Researcher: A tryptophan sits in a loop at the site we are looking at on Htaa, a protein from Actinomycetes. The binder is an 86-residue minibinder.

Target sequence: MTETGDRDEYGTGLTWGLKRSFISYVSRLPDLRHAAVDGASIVRPSLLHFEFAEYANGVAKFKGDVRIAGHGNLLYVMITDPWVEFTAEGGVLSVIDIQYWPDRDRRLPLATLRGGAPELRAFLTEEGRAVFGDQYPAGIELDPVVIRLPDPA

Starting binder: GKSLIVRLSDEKVLRVRQDAKGKFRILLLHFAKPGSIDLEATVNVDVEDGKLSEEDIEEIAKILAKRGKLTEEEVKKAKELLKKFQ

Structure prediction before any mutation:
């Protein structure tokens, strides 16, 4: 509960902890490696922030590149340039689809979102299962996504 | 569905997934250098058939070999993985 309020403190952008059990799992890997670059940062051990890039046509675009790897890269997570397409019920969180990397034009719907900004509940899609190494069923609730957009110009 | 992940070499990891409808999604991760977290490229192959024939496996291996710049040993491992996955 208090963790959600902490996420609101990082200003404009998208703030997300992925999923607590996943973070706990990877933290125990002896060969864990991670990076956050190009507008992404790890602001706390279990919390990511992505800089705001653009809002247009109902889509909030954020930028940054987070990589998490373990088991000799058998576990490899790529969260790059998250976008949120808002819908009547909340939205869809998408990322660049690792399957076509380095092609940046193919996107993967990672989670469905419920509620309204700044805090939306996130639920893993079938397509998104592979992003977390197929450890979780589709529909499982992830950590909430906190979105803060700049004031309209 | 089923997933299998196998390291082909220091720089290349093959991930095979079959969903509940039998569709195969095959992903090769190619890293910039041994031990790197920096992903250079991927190769993705989607197969709609619920079963992989020997011809399918040969064709998939050719795609992976060309796009992933696989060695003969890596190709051999990839074919063995695909046969075992079924």
């Amino acid at each position: 509960m208090t963790e959600t309020g902490d996420r609101d403190e990082y200003g404009t952008g998208l703030t997300w902890g992925l999923k607590r059990s996943f973070i706990s799992y990877v933290s125990r890997l002896p060969d864990l490696r991670h990076a956050a670059v190009d507008g992404a940062s790890i602001v706390r051990p279990s919390l990511l922030h992505f800089e705001f890039a653009e809002y247009a046509n109902g889509v909030a675009k954020f930028k940054g590149d987070v990589r998490i790897a373990g088991h000799g890269n058998l576990l490899y997570v790529m969260i790059t340039d998250p976008w949120v397409e808002f819908t009547a019920e909340g939205g869809v969180l998408s990322v660049i689809d690792i399957q076509y990397w380095p092609d940046r034009d193919r996107r993967l719907p990672l989670a469905t979102l419920r509620g309204g900004a700044p805090e939306l509940r996130a639920f893993l899609t079938e397509e998104g299962r592979a992003v977390f190494g197929d450890q979780y069923p589709a529909g499982i609730e992830l950590d909430p996504v906190v979105i803060r957009l700049p004031d309209p110009a | 569905g089923k997933s299998l992940i196998v390291r082909l070499s220091d720089e290349k990891v093959l991930r095979v997934r079959q969903d509940a409808k039998g569709k195969f999604r095959i992903l090769l991760l190619h890293f910039a250098k041994p031990g790197s977290i920096d992903l250079e490229a991927t190769v993705n192959v989607d197969v709609e058939d619920g079963k992989l024939s020997e011809e399918d496996i040969e064709e998939i291996a050719k795609i992976l070999a060309k796009r992933g710049k696989l060695t003969e040993e890596e190709v051999k491992k990839a074919k063995e993985l695909l046969k075992k996955f079924q």

How do the two meet?

Modeller: The binder presents four strands and a loop. Its Leu39 and Thr42 lie by that tryptophan, target Trp101, its Phe31 rests against target Asn73 and Tyr76, and its Arg17 reaches target Glu126 and Asp134. All structures and outcomes here are computational predictions, and none has been measured. Each round makes substitutions in the parent, the best binder so far, and is compared with it.

Researcher: What does R17A/L29Y do, on the second and third strands?

Modeller: It is a far poorer predicted binder, with no reliable pose. Alanine cannot keep Arg17's salt bridges to target Glu126 and Asp134, and tyrosine adds bulk where Leu29 meets target Ile98. Either could be responsible.

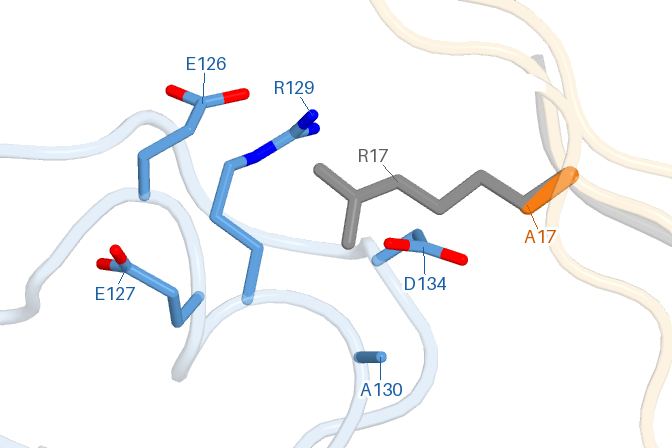
R17A on the parent's pose near target Glu126 and Asp134, with the old side chain gray, the new one orange and target residues blue. In every panel, a dashed line is a polar contact in that particular model; the discussion ignores those that don't recur across predictions.

Researcher: And I37L, in the binder's loop?

Modeller: That is a predicted gain, and it becomes the parent. Ile37 lies against target Arg33, His34, Arg67 and Ala69. Leucine keeps Arg33, His34 and the backbone hydrogen bond to target Tyr76. Although some contacts go, binder Arg7 gains hydrogen bonds to the backbone of target His71 and Gly72. Moving the side chain's branch point may let the binder settle more favorably.

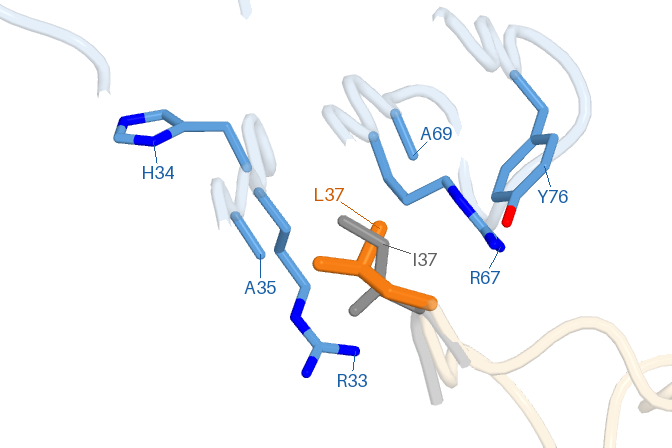
I37L among target Arg33, His34, Arg67, Ala69 and Tyr76.

Researcher: How does R7M/L39H fare, in the first strand and the loop?

Modeller: It scores below the parent. Methionine touches target Gly72 and Leu74 but cannot make Arg7's hydrogen bonds. His39 keeps leucine's neighbors, target Tyr76, Ile98 and Trp101, though a polar ring may suit that hydrophobic patch less well. The two effects cannot be separated.

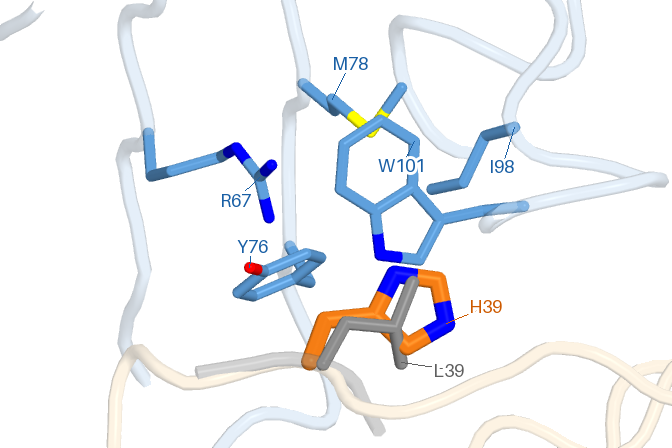
L39H beside target Tyr76, Ile98 and Trp101.

Researcher: What about L27M/L29K, both on the third strand?

Modeller: The pair is predicted to destabilize the complex. Met27 meets target Gln99 as leucine does. Lys29 keeps target Ile98 and adds Tyr76, but puts a charge beside them, which may be costly. Binder Thr42 also loses hydrogen bonds to the backbone of target Gln99 and Trp101.

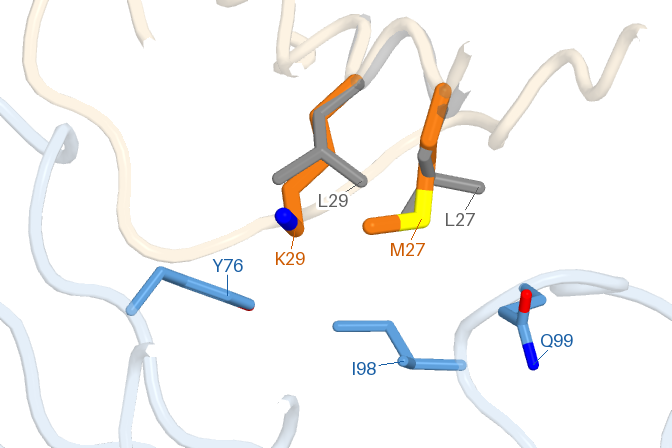
L27M/L29K facing target Tyr76, Ile98 and Gln99.

Researcher: And F31M, further along that strand?

Modeller: The predicted loss is large. Phenylalanine rests against target Asn73 and Tyr76, whereas methionine only grazes target Arg33 and Asn73. The binder shifts, and its Arg7 lets go of target His71 and Gly72. A flat ring probably gives support that a flexible chain cannot.

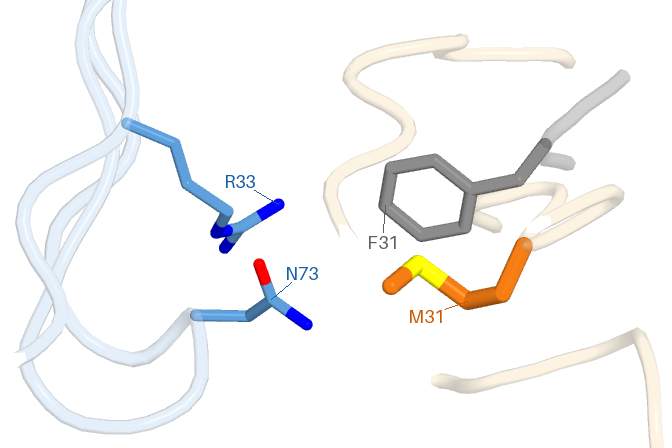
F31M near target Arg33 and Asn73, with the parent overlaid on the variant's pose.

Researcher: What comes of S3Y/L37Y?

Modeller: It scores far below the parent and has no dependable pose. In the parent, Ser3 only brushes target Gly133 and Asp134, while Leu37 sits against target Arg33 and His34. Tyrosine could crowd either spot, so the cause stays open.

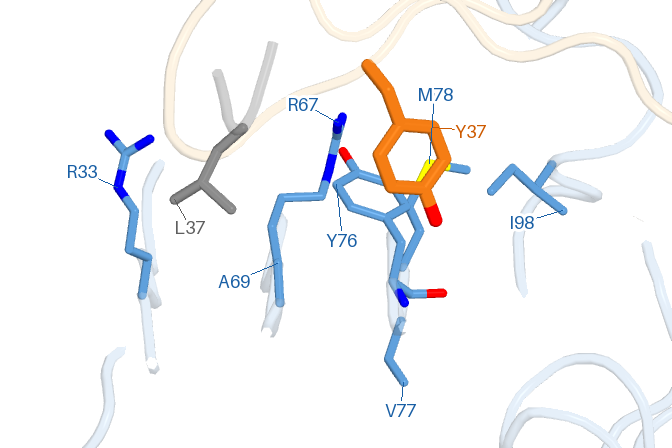
L37Y on the parent's pose, among target Arg33, Arg67, Ala69 and Tyr76.

Researcher: How about R7H?

Modeller: The predicted effect is strongly negative. Arginine donates hydrogen bonds to the backbone of target His71 and Gly72, while histidine holds no lasting contact. The pose moves, and binder Arg17 loses its salt bridge to target Glu126. Histidine probably lacks the reach this loop calls for.

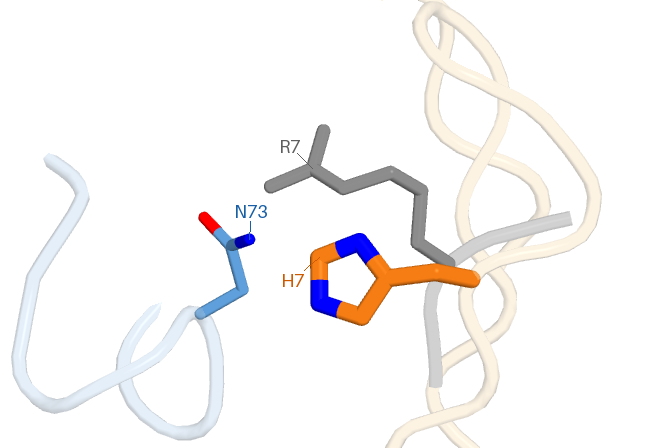
R7H near target Asn73, with the parent overlaid on the variant's pose.

Researcher: And I5T/D19F, on the first two strands?

Modeller: That makes a much poorer predicted binder, without a trustworthy pose. Threonine puts a hydroxyl where Ile5 meets target Leu74, and phenylalanine replaces an aspartate that hardly reaches target Glu126. Neither can be singled out.

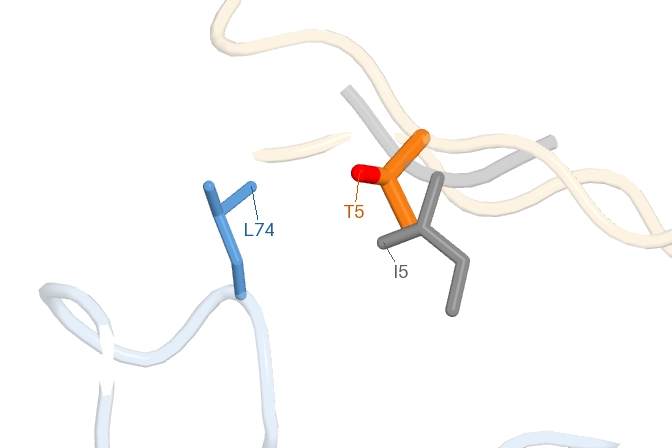
I5T on the parent's pose, beside target Leu74.

Researcher: What happens with L37H/L39E in the loop?

Modeller: A large predicted loss, and no pose is convincing. Leu37 lies against target Arg33 and His34, and Leu39 against target Tyr76, Ile98 and Trp101. Both become polar, and burying glutamate's charge would plausibly be expensive, though its share is unknown.

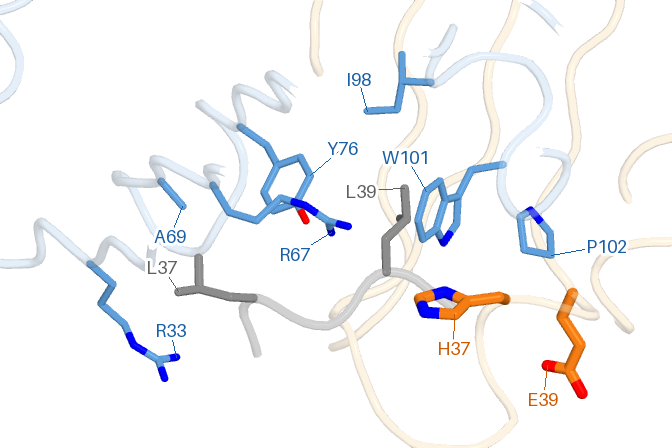
L37H/L39E on the parent's pose, near target Arg33, Tyr76, Ile98 and Trp101.

Researcher: What does V6I do on the first strand?

Modeller: It scores well below the parent. Valine scarcely touches target Leu74, and isoleucine has no stable contact. The binder shifts and loses Arg7's hold on target His71 and Gly72. The contacts at position 6 do not explain so large an effect.

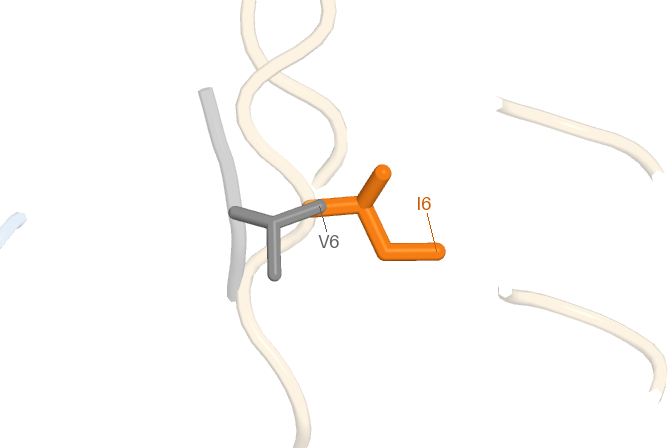
V6I with the parent overlaid on the variant's pose and no target residue near enough to draw.

Researcher: And R25L, on the third strand?

Modeller: It is predicted to destabilize the complex greatly. Leucine makes fuller contact with target Gln99 than arginine does, yet the pose shifts and binder Arg7 again leaves target His71 and Gly72. The local contact offers no explanation.

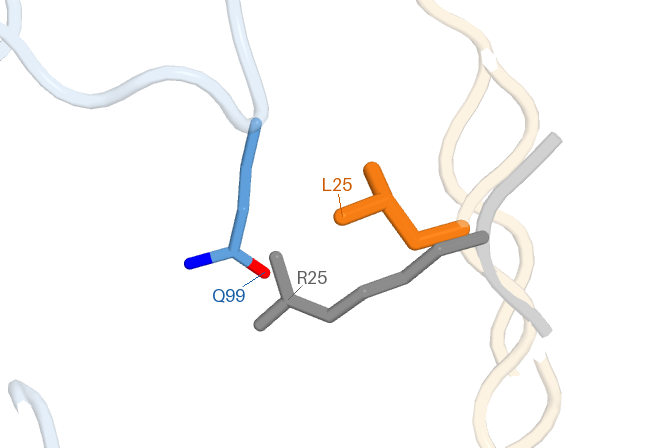
R25L beside target Gln99, with the parent overlaid on the variant's pose.

Researcher: How does R17K/A20S compare?

Modeller: It is a poorer predicted binder. Lysine keeps the salt bridges to target Glu126 and Asp134 and still sits near the like charge of target Arg129, but loses arginine's snug packing with Asp134. Ser20 gives up alanine's faint contact with Glu126. Keeping the charge may not be enough, although the serine could also contribute.

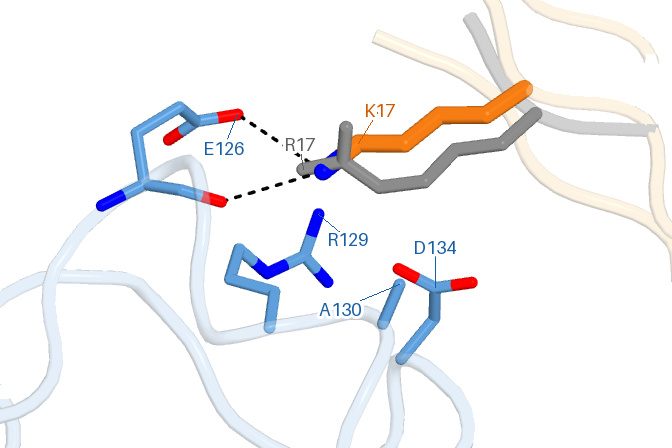
R17K among target Glu126, Arg129, Ala130 and Asp134.

Researcher: What about I5V?

Modeller: The predicted effect is negative, and large. Valine keeps isoleucine's contact with target Leu74 and adds Asn73, but the binder shifts and its Arg7 loses target His71 and Gly72. The same shift follows several unrelated substitutions, which suggests this parent's pose is easily upset.

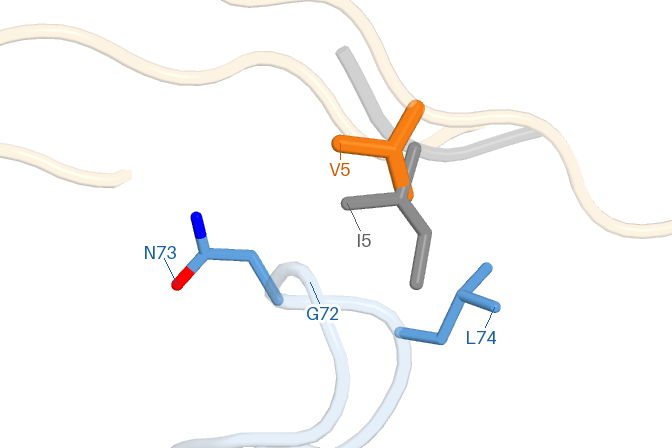
I5V near target Gly72, Asn73 and Leu74, with the parent overlaid on the variant's pose.

Researcher: And T42L, on the fourth strand?

Modeller: It comes out as a predicted loss. Thr42 hydrogen bonds to the backbone of target Ile98, Gln99 and Trp101. Leucine has no hydroxyl and merely leans on Trp101, and binder Leu39 loses its own backbone hydrogen bond to that residue. This stretch of exposed backbone seems to need a polar partner.

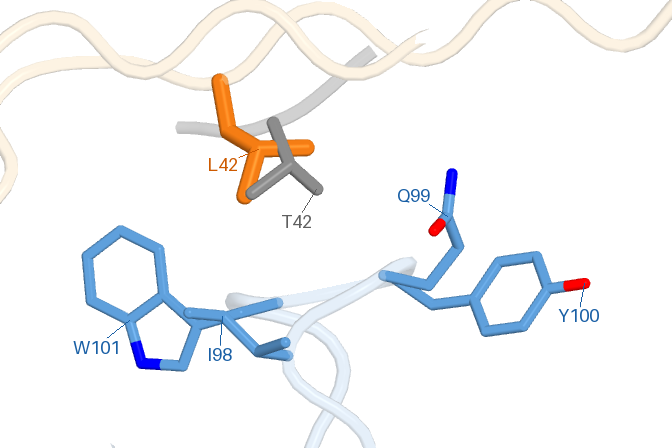
T42L beside target Ile98, Gln99, Tyr100 and Trp101.

Researcher: What does I5A/G35N do, in the first strand and the loop?

Modeller: It scores above the parent and replaces it. The contacts do not readily say why. Ala5 retains only a trace of isoleucine's contact with target Leu74. Asn35 loses glycine's backbone hydrogen bond to target Arg33 and just skims Arg33, Gly72 and Asn73. Elsewhere, binder Ser3 gains a hydrogen bond to target Asp134, and binder Arg17 moves against target Ala130, leaving both Glu126 and the repulsive Arg129. That readjustment may help, but neither substitution can take the credit alone.

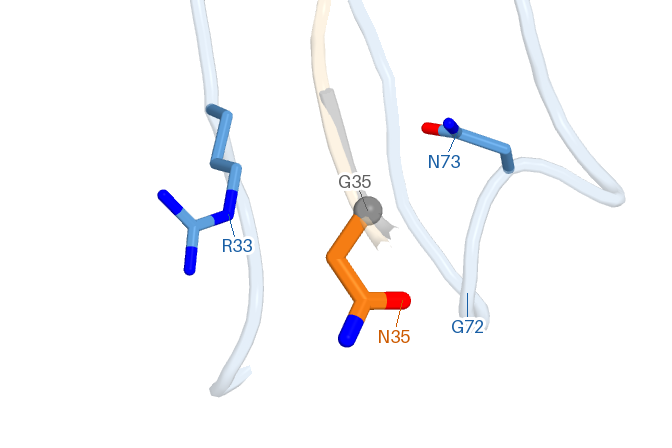
G35N near target Arg33, Gly72 and Asn73.

Researcher: And R25M?

Modeller: The predicted effect is neutral, so the parent stays. Arg25 has only a marginal contact with target Gln99, and methionine has no consistent one. The position seems to add little directly, though leucine's large predicted loss in the previous parent warns against treating it as free.

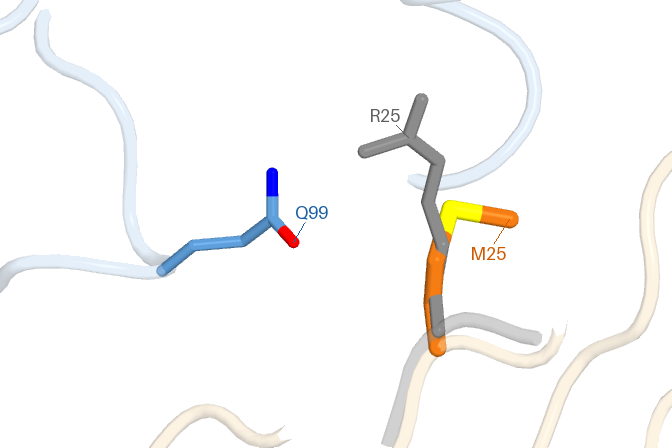
R25M near target Gln99.

Researcher: How does F31Y fare?

Modeller: It is a poorer predicted binder. Tyrosine keeps phenylalanine's contacts with target Asn73 and Tyr76, while binder Arg17 returns toward target Arg129. The added hydroxyl gains no hydrogen bond to the target, which may leave it without a way to offset lost contact with water.

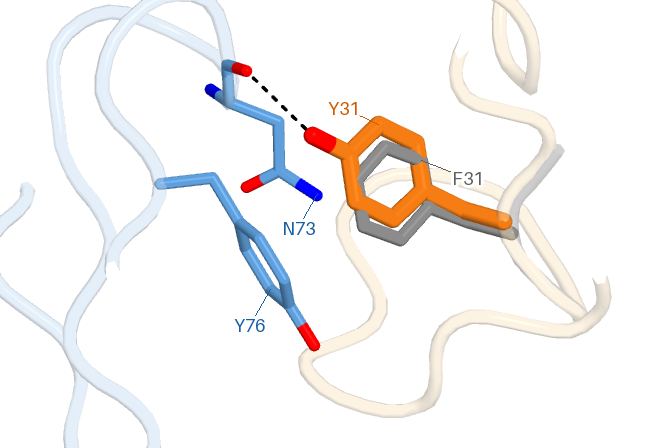
F31Y against target Asn73 and Tyr76.

Researcher: And F31P?

Modeller: That brings a large predicted loss. Proline gives up target Asn73 and Tyr76 and barely reaches Arg33. Binder Ser36 loses its hydrogen bond to Asn73, and binder Arg7 its bond to target Gly72. Besides removing the aromatic ring, proline lacks a backbone NH and may distort the strand.

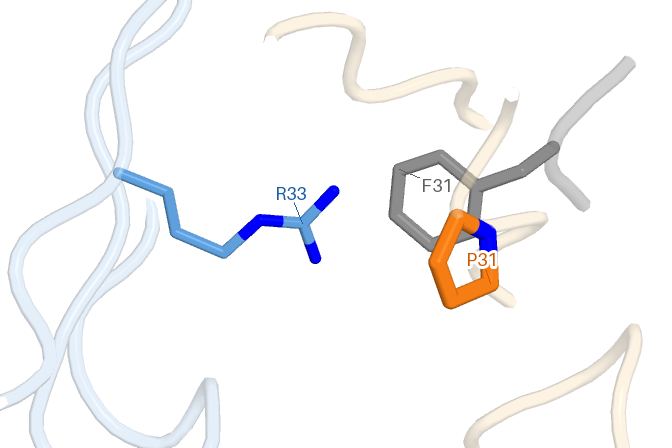
F31P near target Arg33, with the parent overlaid on the variant's pose.

Researcher: Which design is best overall?

Modeller: The one carrying I5A/G35N/I37L. It is a far better predicted binder than the start, and its interface is modelled with confidence.

Final binder: GKSLAVRLSDEKVLRVRQDAKGKFRILLLHFAKPNSLDLEATVNVDVEDGKLSEEDIEEIAKILAKRGKLTEEEVKKAKELLKKFQ

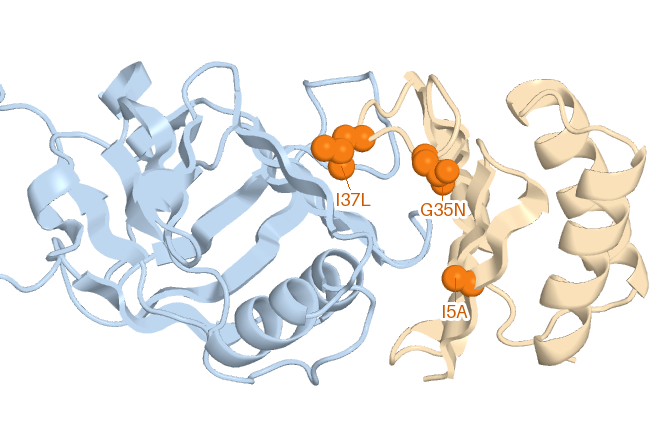
The final complex, with the target pale blue, the binder pale orange and side chains that differ from the start as orange spheres.

Researcher: So what does this target want from a binder?

Modeller: The predictions favor a hydrophobic center with hydrogen bonds around it. On the binder, that means Phe31 against target Asn73 and Tyr76, and Leu37 against target Arg33, His34 and Arg67. Leu29 and Leu39 cover the patch formed by target Tyr76, Ile98 and Trp101, though the evidence for those two comes from paired substitutions.

Around that center, they favor a small hydroxyl side chain, Thr42, for the backbone of target Ile98, Gln99 and Trp101, and a long donor, Arg7, for the backbone of target Gly72. Binder Arg17 and Ser3 engage target Asp134, and the best design does without the salt bridge to Glu126. Ala5 and Asn35 are supported only together.

The predictions argue against methionine, tyrosine or proline at binder position 31, histidine at 7 and leucine at 42, and less firmly against polar or bulkier residues at 29, 37 and 39. They also favor checking the whole pose, since substitutions as mild as V6I and I5V can shift the binder, and a new local contact can come with a large predicted loss.